# Design review: a nanobody against a Saccharopolyspora HAD family hydrolase

## The starting design and how it sits

The starting design is a 122-residue nanobody (VHH) directed at a HAD family hydrolase from Saccharopolyspora, possibly a single domain of it. All structures and effects on binding described here are computed predictions, not laboratory measurements.

Target sequence: MPDDEFAALVQEEADGSPPRVFALVEEYGQREDCEIFAWGLEFGKRAAVFDLDGTLFARCASADGAHALFSRIRNVRLAWPSAAAPQPRG

Starting nanobody: QVQLQESGGGLVQAGGSLRLSCAVSGSKFNYFLYDWYRQAPGKQRELVASLFLSGRQRYADSVKGRFTITRDNAKNTVYLQMNSLKPEDTAVYYCHATSFLLGDDAELFGYWGQGTQVTVSS

The two are predicted to dock like this:
Amino acid sequence: MPDDEFAALVQEEADGSPPRVFALVEEYGQREDCEIFAWGLEFGKRAAVFDLDGTLFARCASADGAHALFSRIRNVRLAWPSAAAPQPRG
Amino acid sequence: QVQLQESGGGLVQAGGSLRLSCAVSGSKFNYFLYDWYRQAPGKQRELVASLFLSGRQRYADSVKGRFTITRDNAKNTVYLQMNSLKPEDTAVYYCHATSFLLGDDAELFGYWGQGTQVTVSS
Repeated sequence: MPDDEFAALVQEEADGSPPRVFALVEEYGQREDCEIFAWGLEFGKRAAVFDLDGTLFARCASADGAHALFSRIRNVRLAWPSAAAPQPRG
Repeated sequence: QVQLQESGGGLVQAGGSLRLSCAVSGSKFNYFLYDWYRQAPGKQRELVASLFLSGRQRYADSVKGRFTITRDNAKNTVYLQMNSLKPEDTAVYYCHATSFLLGDDAELFGYWGQGTQVTVSS
């Protein structure tokens, strides 16, 4: 298989079912300010929650489960980063 | 069994300093999220400072630049250094620890201290 055809196959595999990035964002005041509390990755039937440096906080069944768990201690909202526009490579 | 005991409160004049201590006994110290809360008479309890497992610190806007949360793993103790104290800082201060149970399904366990009074006179 030519290298360019194999590279396309590799990319297609990566694009197939990537985990979804989510954030738990802490609300301050009465909707006055907010700040990232933690990041997460949701795989098909699992999720993991990390501190900002990548330290593992928790494993959960889902992003919704992570939101419910951490809402017990902090005023957090679940957010899904928007798709970014492709970055030009110079 | 995790037990938390605060100390270091007292009466201090405005502009003074105090250091609160939260001695932690029982389970592993390194897996706790530590918070300091305070509650003034007639007000809701408010989060003042947080120390995360990674070492990240966070503060309420009202105390930024004046208060510092730290820990000493050898002594199993969390501290709140309070500088430039104001009468508005008068409250009962509570240490809170959150333990995470790592595994397939995480659980949270929260533990409160009994509180220490801080009184700042004008």

Numbering is sequential along each chain and follows no antibody scheme.

The nanobody's CDR2 faces a largely acidic surface. Its Arg58 forms salt bridges with target Glu26 and Glu35, its Ser54 and Arg56 engage target Asp51, and its Phe52 rests against target Phe37, Asp51 and Phe57. Binder Asp35, Leu47 and Ser50 surround target Arg74. In CDR3, Thr98, Phe100 and Leu108 cover a hydrophobic patch made of target Phe57, Leu69, Phe70 and Ile73. Binder Ala106 pairs backbone to backbone with target Arg59, while binder Asp104 and Asp105 meet target Arg46.

## CDR2 and the surrounding loops

According to the prediction, the Phe52Trp/Phe100Ile/Asp104Leu variant binds about as well as the running best, the starting design, which stays in place. Binder Phe52 and Phe100 originally share target Phe57, and Asp104 bonds to target Arg46 through its backbone. Keeping the first two positions hydrophobic may preserve enough packing, or gains and losses may cancel. The variant has no reliable pose to settle the question.

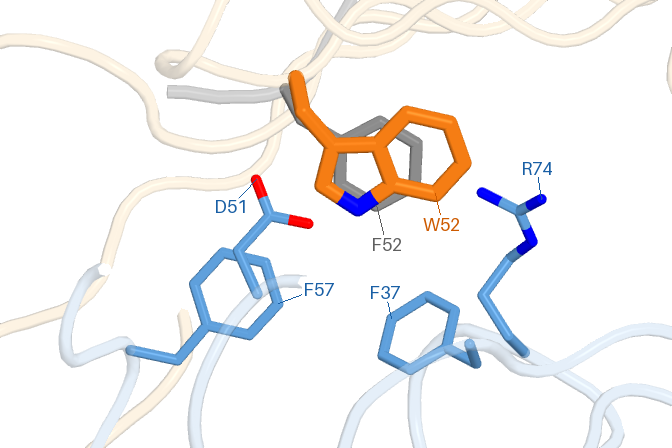
Phe52Trp near target Phe37, Asp51, Phe57 and Arg74, with the old side chain in gray, the new one in orange and target residues in blue. Throughout, dashed lines are the polar contacts of just the one model drawn; a bond that most other predictions lack is treated as absent in the text.

Asp35Gly/Arg56Phe/Gly103Tyr gives a predicted loss of affinity. The edits remove the charges that pair binder Asp35 with target Arg74 and binder Arg56 with target Asp51, and add a ring where Gly103 only grazes target Arg59. The lost salt bridges are a plausible cause, although the new contacts are uncertain.

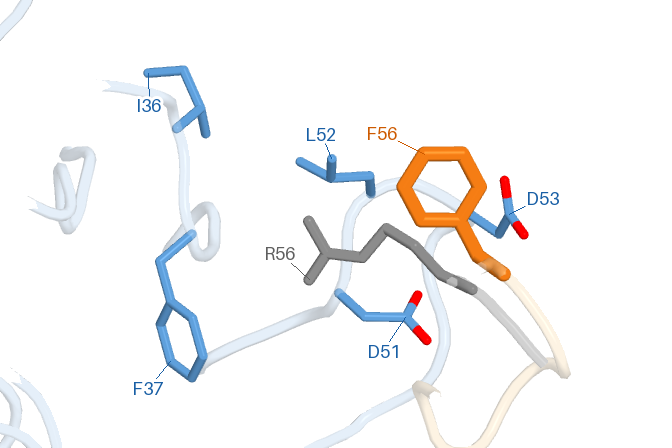
Arg56Phe beside target Ile36, Phe37, Asp51, Leu52 and Asp53.

With Ser50Lys/Phe52Trp/Asp104Glu, modelled engagement of the target wanes. Binder Ser50 hydrogen-bonds to target Arg74, so lysine would bring a long, positive side chain close to another positive charge. Trp52 has already appeared in a neutral variant, which turns suspicion toward the other edits, but there is no dependable pose to check against.

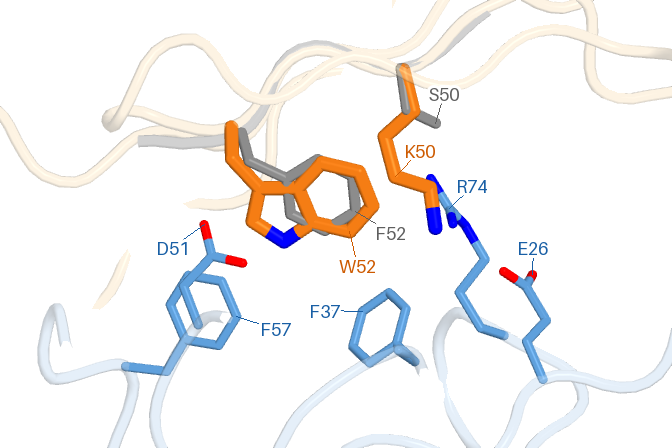
Phe52Trp and Ser50Lys, laid onto the earlier design's pose, with target Glu26, Phe37, Asp51, Phe57 and Arg74.

On this prediction, Phe52Glu/Gly103Glu would make binding weaker. Glutamate at binder position 52 replaces a ring lying against target Phe37 and Phe57, and puts an acid near target Asp51. Any attraction between binder Glu103 and target Arg59 apparently fails to compensate, though this is inferred from the starting geometry alone.

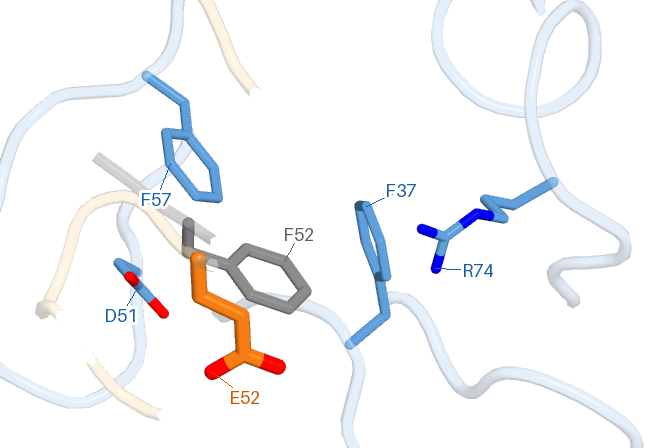
Phe52Glu, overlaid on the earlier pose, among target Phe37, Asp51, Phe57 and Arg74.

Introduced into this binder, Asp35Asn/Leu102Val is a predicted setback for binding. Asparagine keeps the size of binder Asp35 but cannot form its salt bridge with target Arg74. Valine shortens a side chain that only just reaches target Leu56, Phe57 and Ala58. Either edit could matter, and the variant's placement is unresolved.

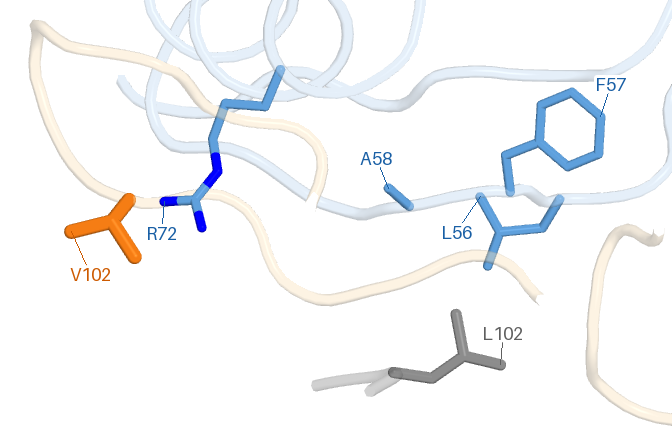
Leu102Val, overlaid on the earlier pose, near target Leu56, Phe57, Ala58 and Arg72.

The Ser50Lys/Ser54His/Phe100Trp variant is predicted to bind worse than the running best. The binder's Ser50 and Ser54 hydrogen-bond to target Arg74 and Asp51 respectively, and its Phe100 lies against target Phe57 and Phe70. Every replacement is larger, so crowding is a reasonable guess in the absence of a trustworthy pose.

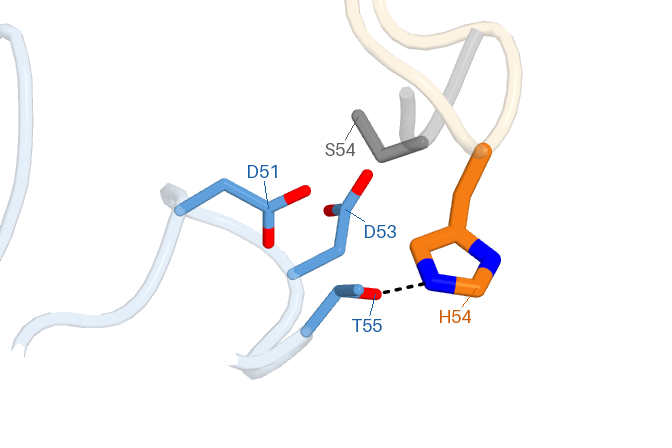
Ser54His beside target Asp51, Asp53 and Thr55.

For Ser54Gly/Ala106Ile, predicted affinity falls. Glycine removes the hydroxyl that bonds to target Asp51. Isoleucine adds a branched side chain where binder Ala106 sits against target Ala58, and might disturb the backbone pairing with target Arg59. How the variant actually settles is unclear.

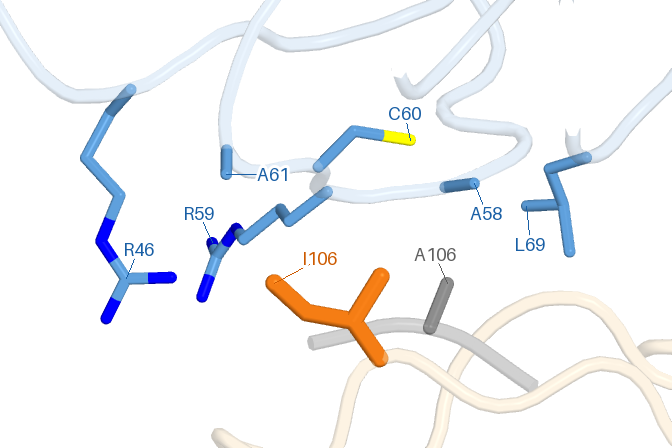
Ala106Ile among target Arg46, Ala58, Arg59, Cys60, Ala61 and Leu69.

Under Ser50Gln/Arg58Leu/Asp104Glu, computed engagement weakens. Binder Arg58 ties together target Glu26, Tyr28, Glu35 and the Ile36 backbone through polar bonds that a leucine side chain cannot make. That loss may explain the result, but glutamine also alters the contact with target Arg74, and no firm pose separates the effects.

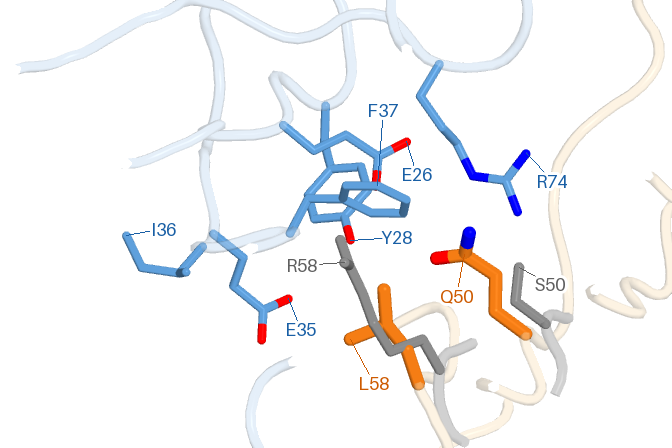
Arg58Leu and Ser50Gln with target Glu26, Tyr28, Glu35, Ile36, Phe37 and Arg74.

Phe52Lys/Arg58Tyr is expected to make binding weaker. It puts a charge where a ring meets target Phe37 and Phe57, and a ring where a charge meets target Glu26 and Glu35. Both look like chemical mismatches, although the variant cannot be placed with confidence.

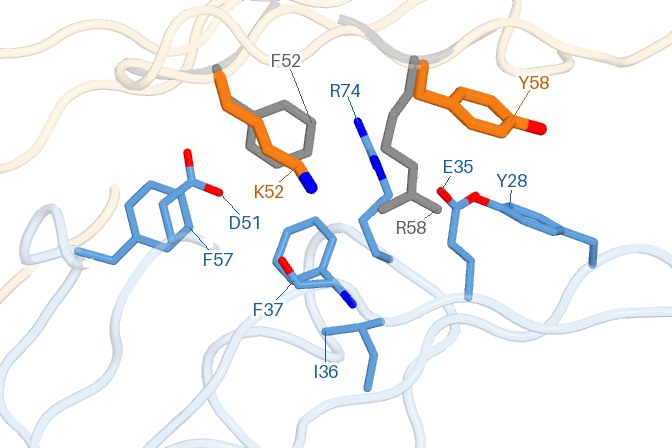
Arg58Tyr and Phe52Lys, laid onto the earlier pose, with target Tyr28, Glu35, Phe37, Asp51 and Phe57 among the residues drawn.

In this binder, Phe52Pro/Ser54Thr/Leu102Gln is a computed setback. Proline removes the aromatic packing and constrains the CDR2 backbone, threonine adds bulk beside target Asp51, and glutamine brings a polar group toward target Leu56. With the pose uncertain, no single edit can be blamed. The starting design remains the running best.

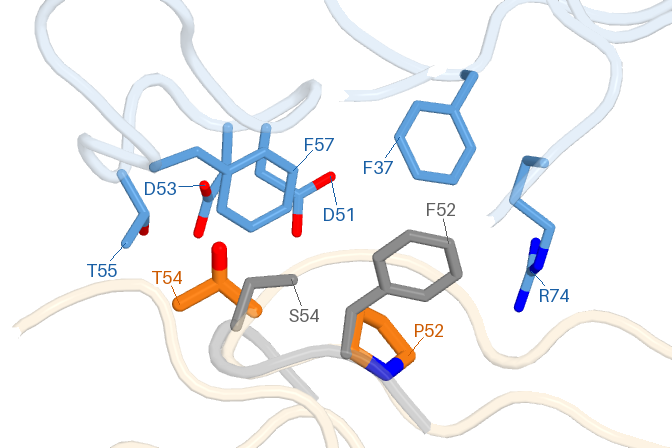
Ser54Thr and Phe52Pro, overlaid on the earlier pose, with target Phe37, Asp51, Asp53, Thr55, Phe57 and Arg74.

## CDR3 along the target's strands and helix

According to the prediction, the Asp105Asn/Ala106Ser/Gly110Gln variant binds better than the running best, and all three edits carry forward. Binder Asn105 trades a salt bridge with target Arg46 for hydrogen bonds to that residue and to the backbone of target Ala61. Binder Ser106 keeps alanine's contacts and adds a bond to the backbone of target Arg59. Binder Gln110 reaches the target helix, where glycine had no steady contact, bonding to the Arg72 backbone and resting on Ile73.

Polar side chains that satisfy exposed target backbone are the likely benefit, with the credit shared. CDR2 also shifts: its Ser54 and Arg56 pick up target Asp53, Arg56 lets go of target Asp51 and the Phe37 backbone, and Arg58 loses its salt bridge with target Glu26.

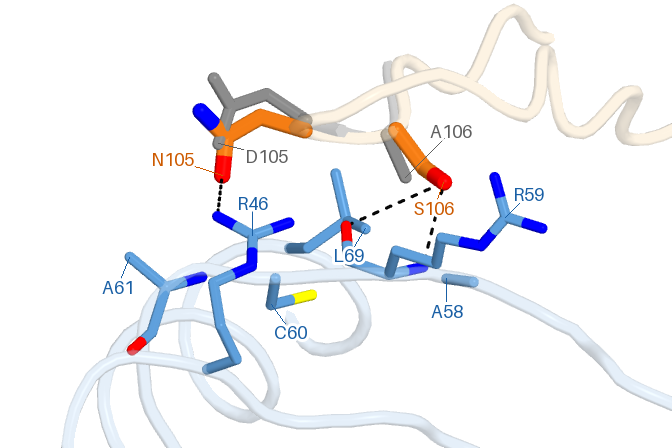
Ala106Ser and Asp105Asn with target Arg46, Ala58, Arg59, Cys60, Ala61 and Leu69.

Ser99Lys/Asp104Leu gives a predicted gain in affinity and becomes the running best. Binder Leu104 keeps the backbone hydrogen bond to target Arg46 and now also lies against that residue, plausibly using the nonpolar stretch of the arginine side chain. Binder position 99 has no steady target contact before or after, so contacts cannot explain any contribution from lysine. Leu104 also appeared in the earlier neutral variant, and its separate effect is unknown.

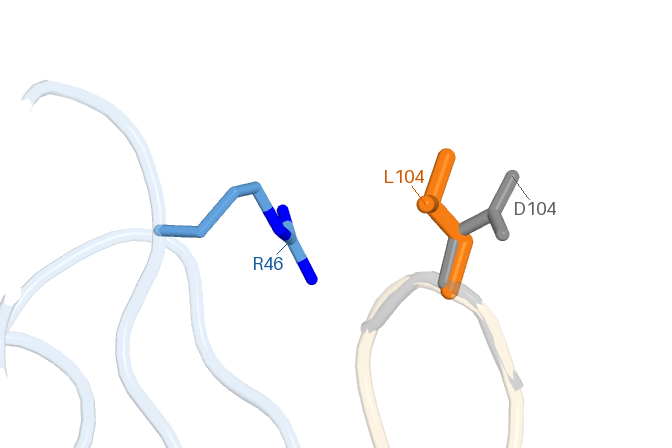
Asp104Leu beside target Arg46.

With Arg56Asp/Leu108Tyr, modelled engagement drops sharply, and neither edit is kept. In the running best, binder Arg56 rests on target Leu52 and pairs with target Asp53, so aspartate would turn attraction into repulsion. Binder Leu108 fits against target Leu69, Arg72 and Ile73, where tyrosine may be too bulky. Both readings are inferences, since the variant yields no reliable pose.

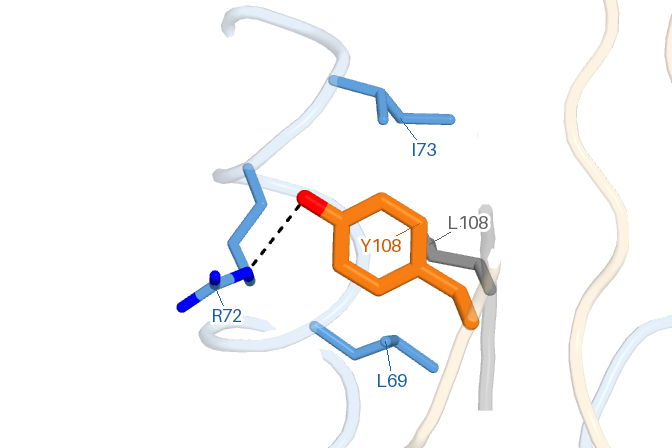
Leu108Tyr beside target Leu69, Arg72 and Ile73.

## Around target Phe57 and the acidic patch

On this prediction, Leu53Val/Leu102Phe would make binding weaker, so the running best stands. Binder Val53 still touches target Thr55 and Phe57, and binder Phe102 adds target Phe57 to the existing contact with Leu56. However, binder Leu108 loses its backbone hydrogen bond to target Arg72. The larger ring may displace CDR3, or the shorter valine may fit less closely.

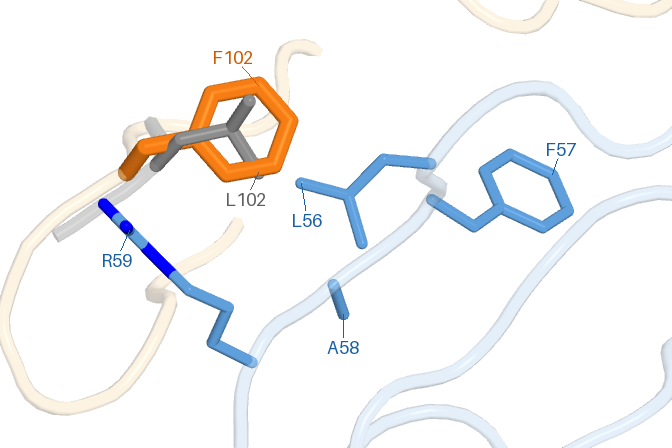
Leu102Phe with target Leu56, Phe57, Ala58 and Arg59.

Introduced into this binder, Phe32Leu/Arg58Lys/Phe100Ile is a predicted improvement for binding and is carried forward. Binder Leu32 settles against target Phe57 and Phe70, whereas Phe32 had no steady contact. It takes over that role from binder position 100, where isoleucine now only skims target Phe57 and Leu69. Binder Lys58 keeps the salt bridge with target Glu35 and gains target Glu26 and Tyr28, although it gives up the bond to the target's Ile36 backbone and sits near its positive Arg74.

Elsewhere, binder Arg56 gains bonds to the backbone of target Ile36 and Phe37, and binder Ser54 exchanges a backbone bond to target Asp51 for packing. Binder Leu33 and Leu53 lose their packing against target Phe37 and Phe57 respectively. The gain may come from this overall refitting and cannot be assigned to one edit.

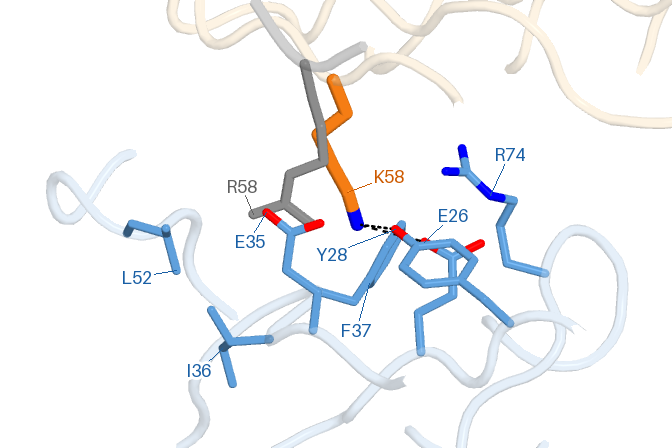
Arg58Lys among target Glu26, Tyr28, Glu35, Ile36, Phe37, Leu52 and Arg74.

The Leu33Phe/Leu102Phe/Leu104Met variant is predicted to bind worse than the running best and is not kept. Binder Phe33 presses against target Phe37, Ile73 and Arg74, where leucine made only glancing contact, and binder Phe102 again adds target Phe57. Binder Met104, however, largely loses leucine's hold on target Arg46. Binder Leu108 exchanges packing against target Arg72 for Phe70, and binder Ser54 stops packing against target Asp51. The added aromatic contact seems not to repay these disturbances.

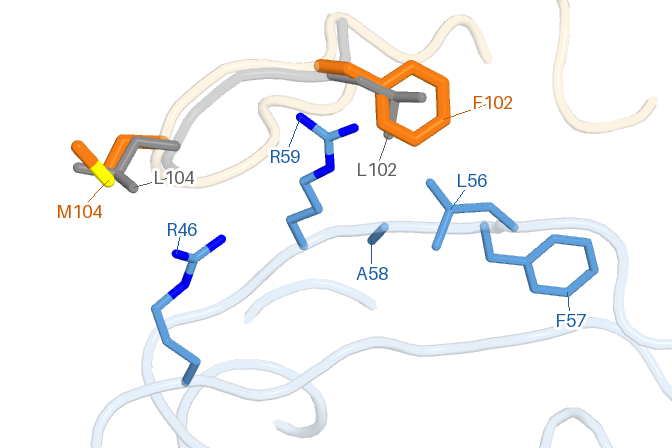
Leu102Phe and Leu104Met with target Arg46, Leu56, Phe57, Ala58 and Arg59.

## The whole interface

The best design overall carries Phe32Leu/Arg58Lys/Ser99Lys/Phe100Ile/Asp104Leu/Asp105Asn/Ala106Ser/Gly110Gln. It is predicted to bind far better than the starting design, with moderate confidence in the modelled interface.

Final nanobody: QVQLQESGGGLVQAGGSLRLSCAVSGSKFNYLLYDWYRQAPGKQRELVASLFLSGRQKYADSVKGRFTITRDNAKNTVYLQMNSLKPEDTAVYYCHATKILLGLNSELFQYWGQGTQVTVSS

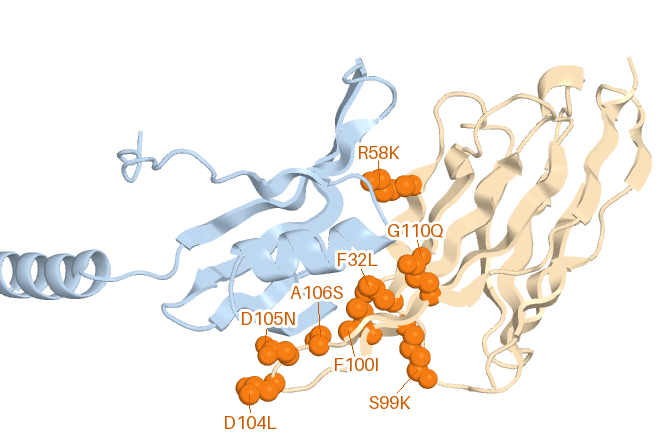
The whole final complex, with the target in pale blue, the binder in pale orange and the side chains that differ from the start as orange spheres.

On the target's acidic side, the predictions favor positive binder residues: arginine at 56 near target Asp51 and Asp53, and lysine or arginine at 58 near target Glu26 and Glu35. They also favor keeping binder Asp35 and Ser50 against target Arg74, and binder Ser54 against target Asp51.

For the hydrophobic surface, they favor an aromatic ring at binder position 52 over target Phe37 and Phe57, nonpolar cover for target Phe57 and Phe70 from binder position 32 or 100, and binder Leu108 against the helix. In CDR3, the favored combination is Leu104 along target Arg46, with neutral, polar Asn105, Ser106 and Gln110 bonding to target backbone.

The predictions disfavor variants that remove or reverse the charges at binder positions 35, 56 and 58, put a charge or proline at 52, or enlarge the serines at 50 and 54. Variants with phenylalanine at 102, isoleucine at 106 or tyrosine at 108 also fare worse. Every variant combines edits, so these preferences are firmer for the combinations than for any one position.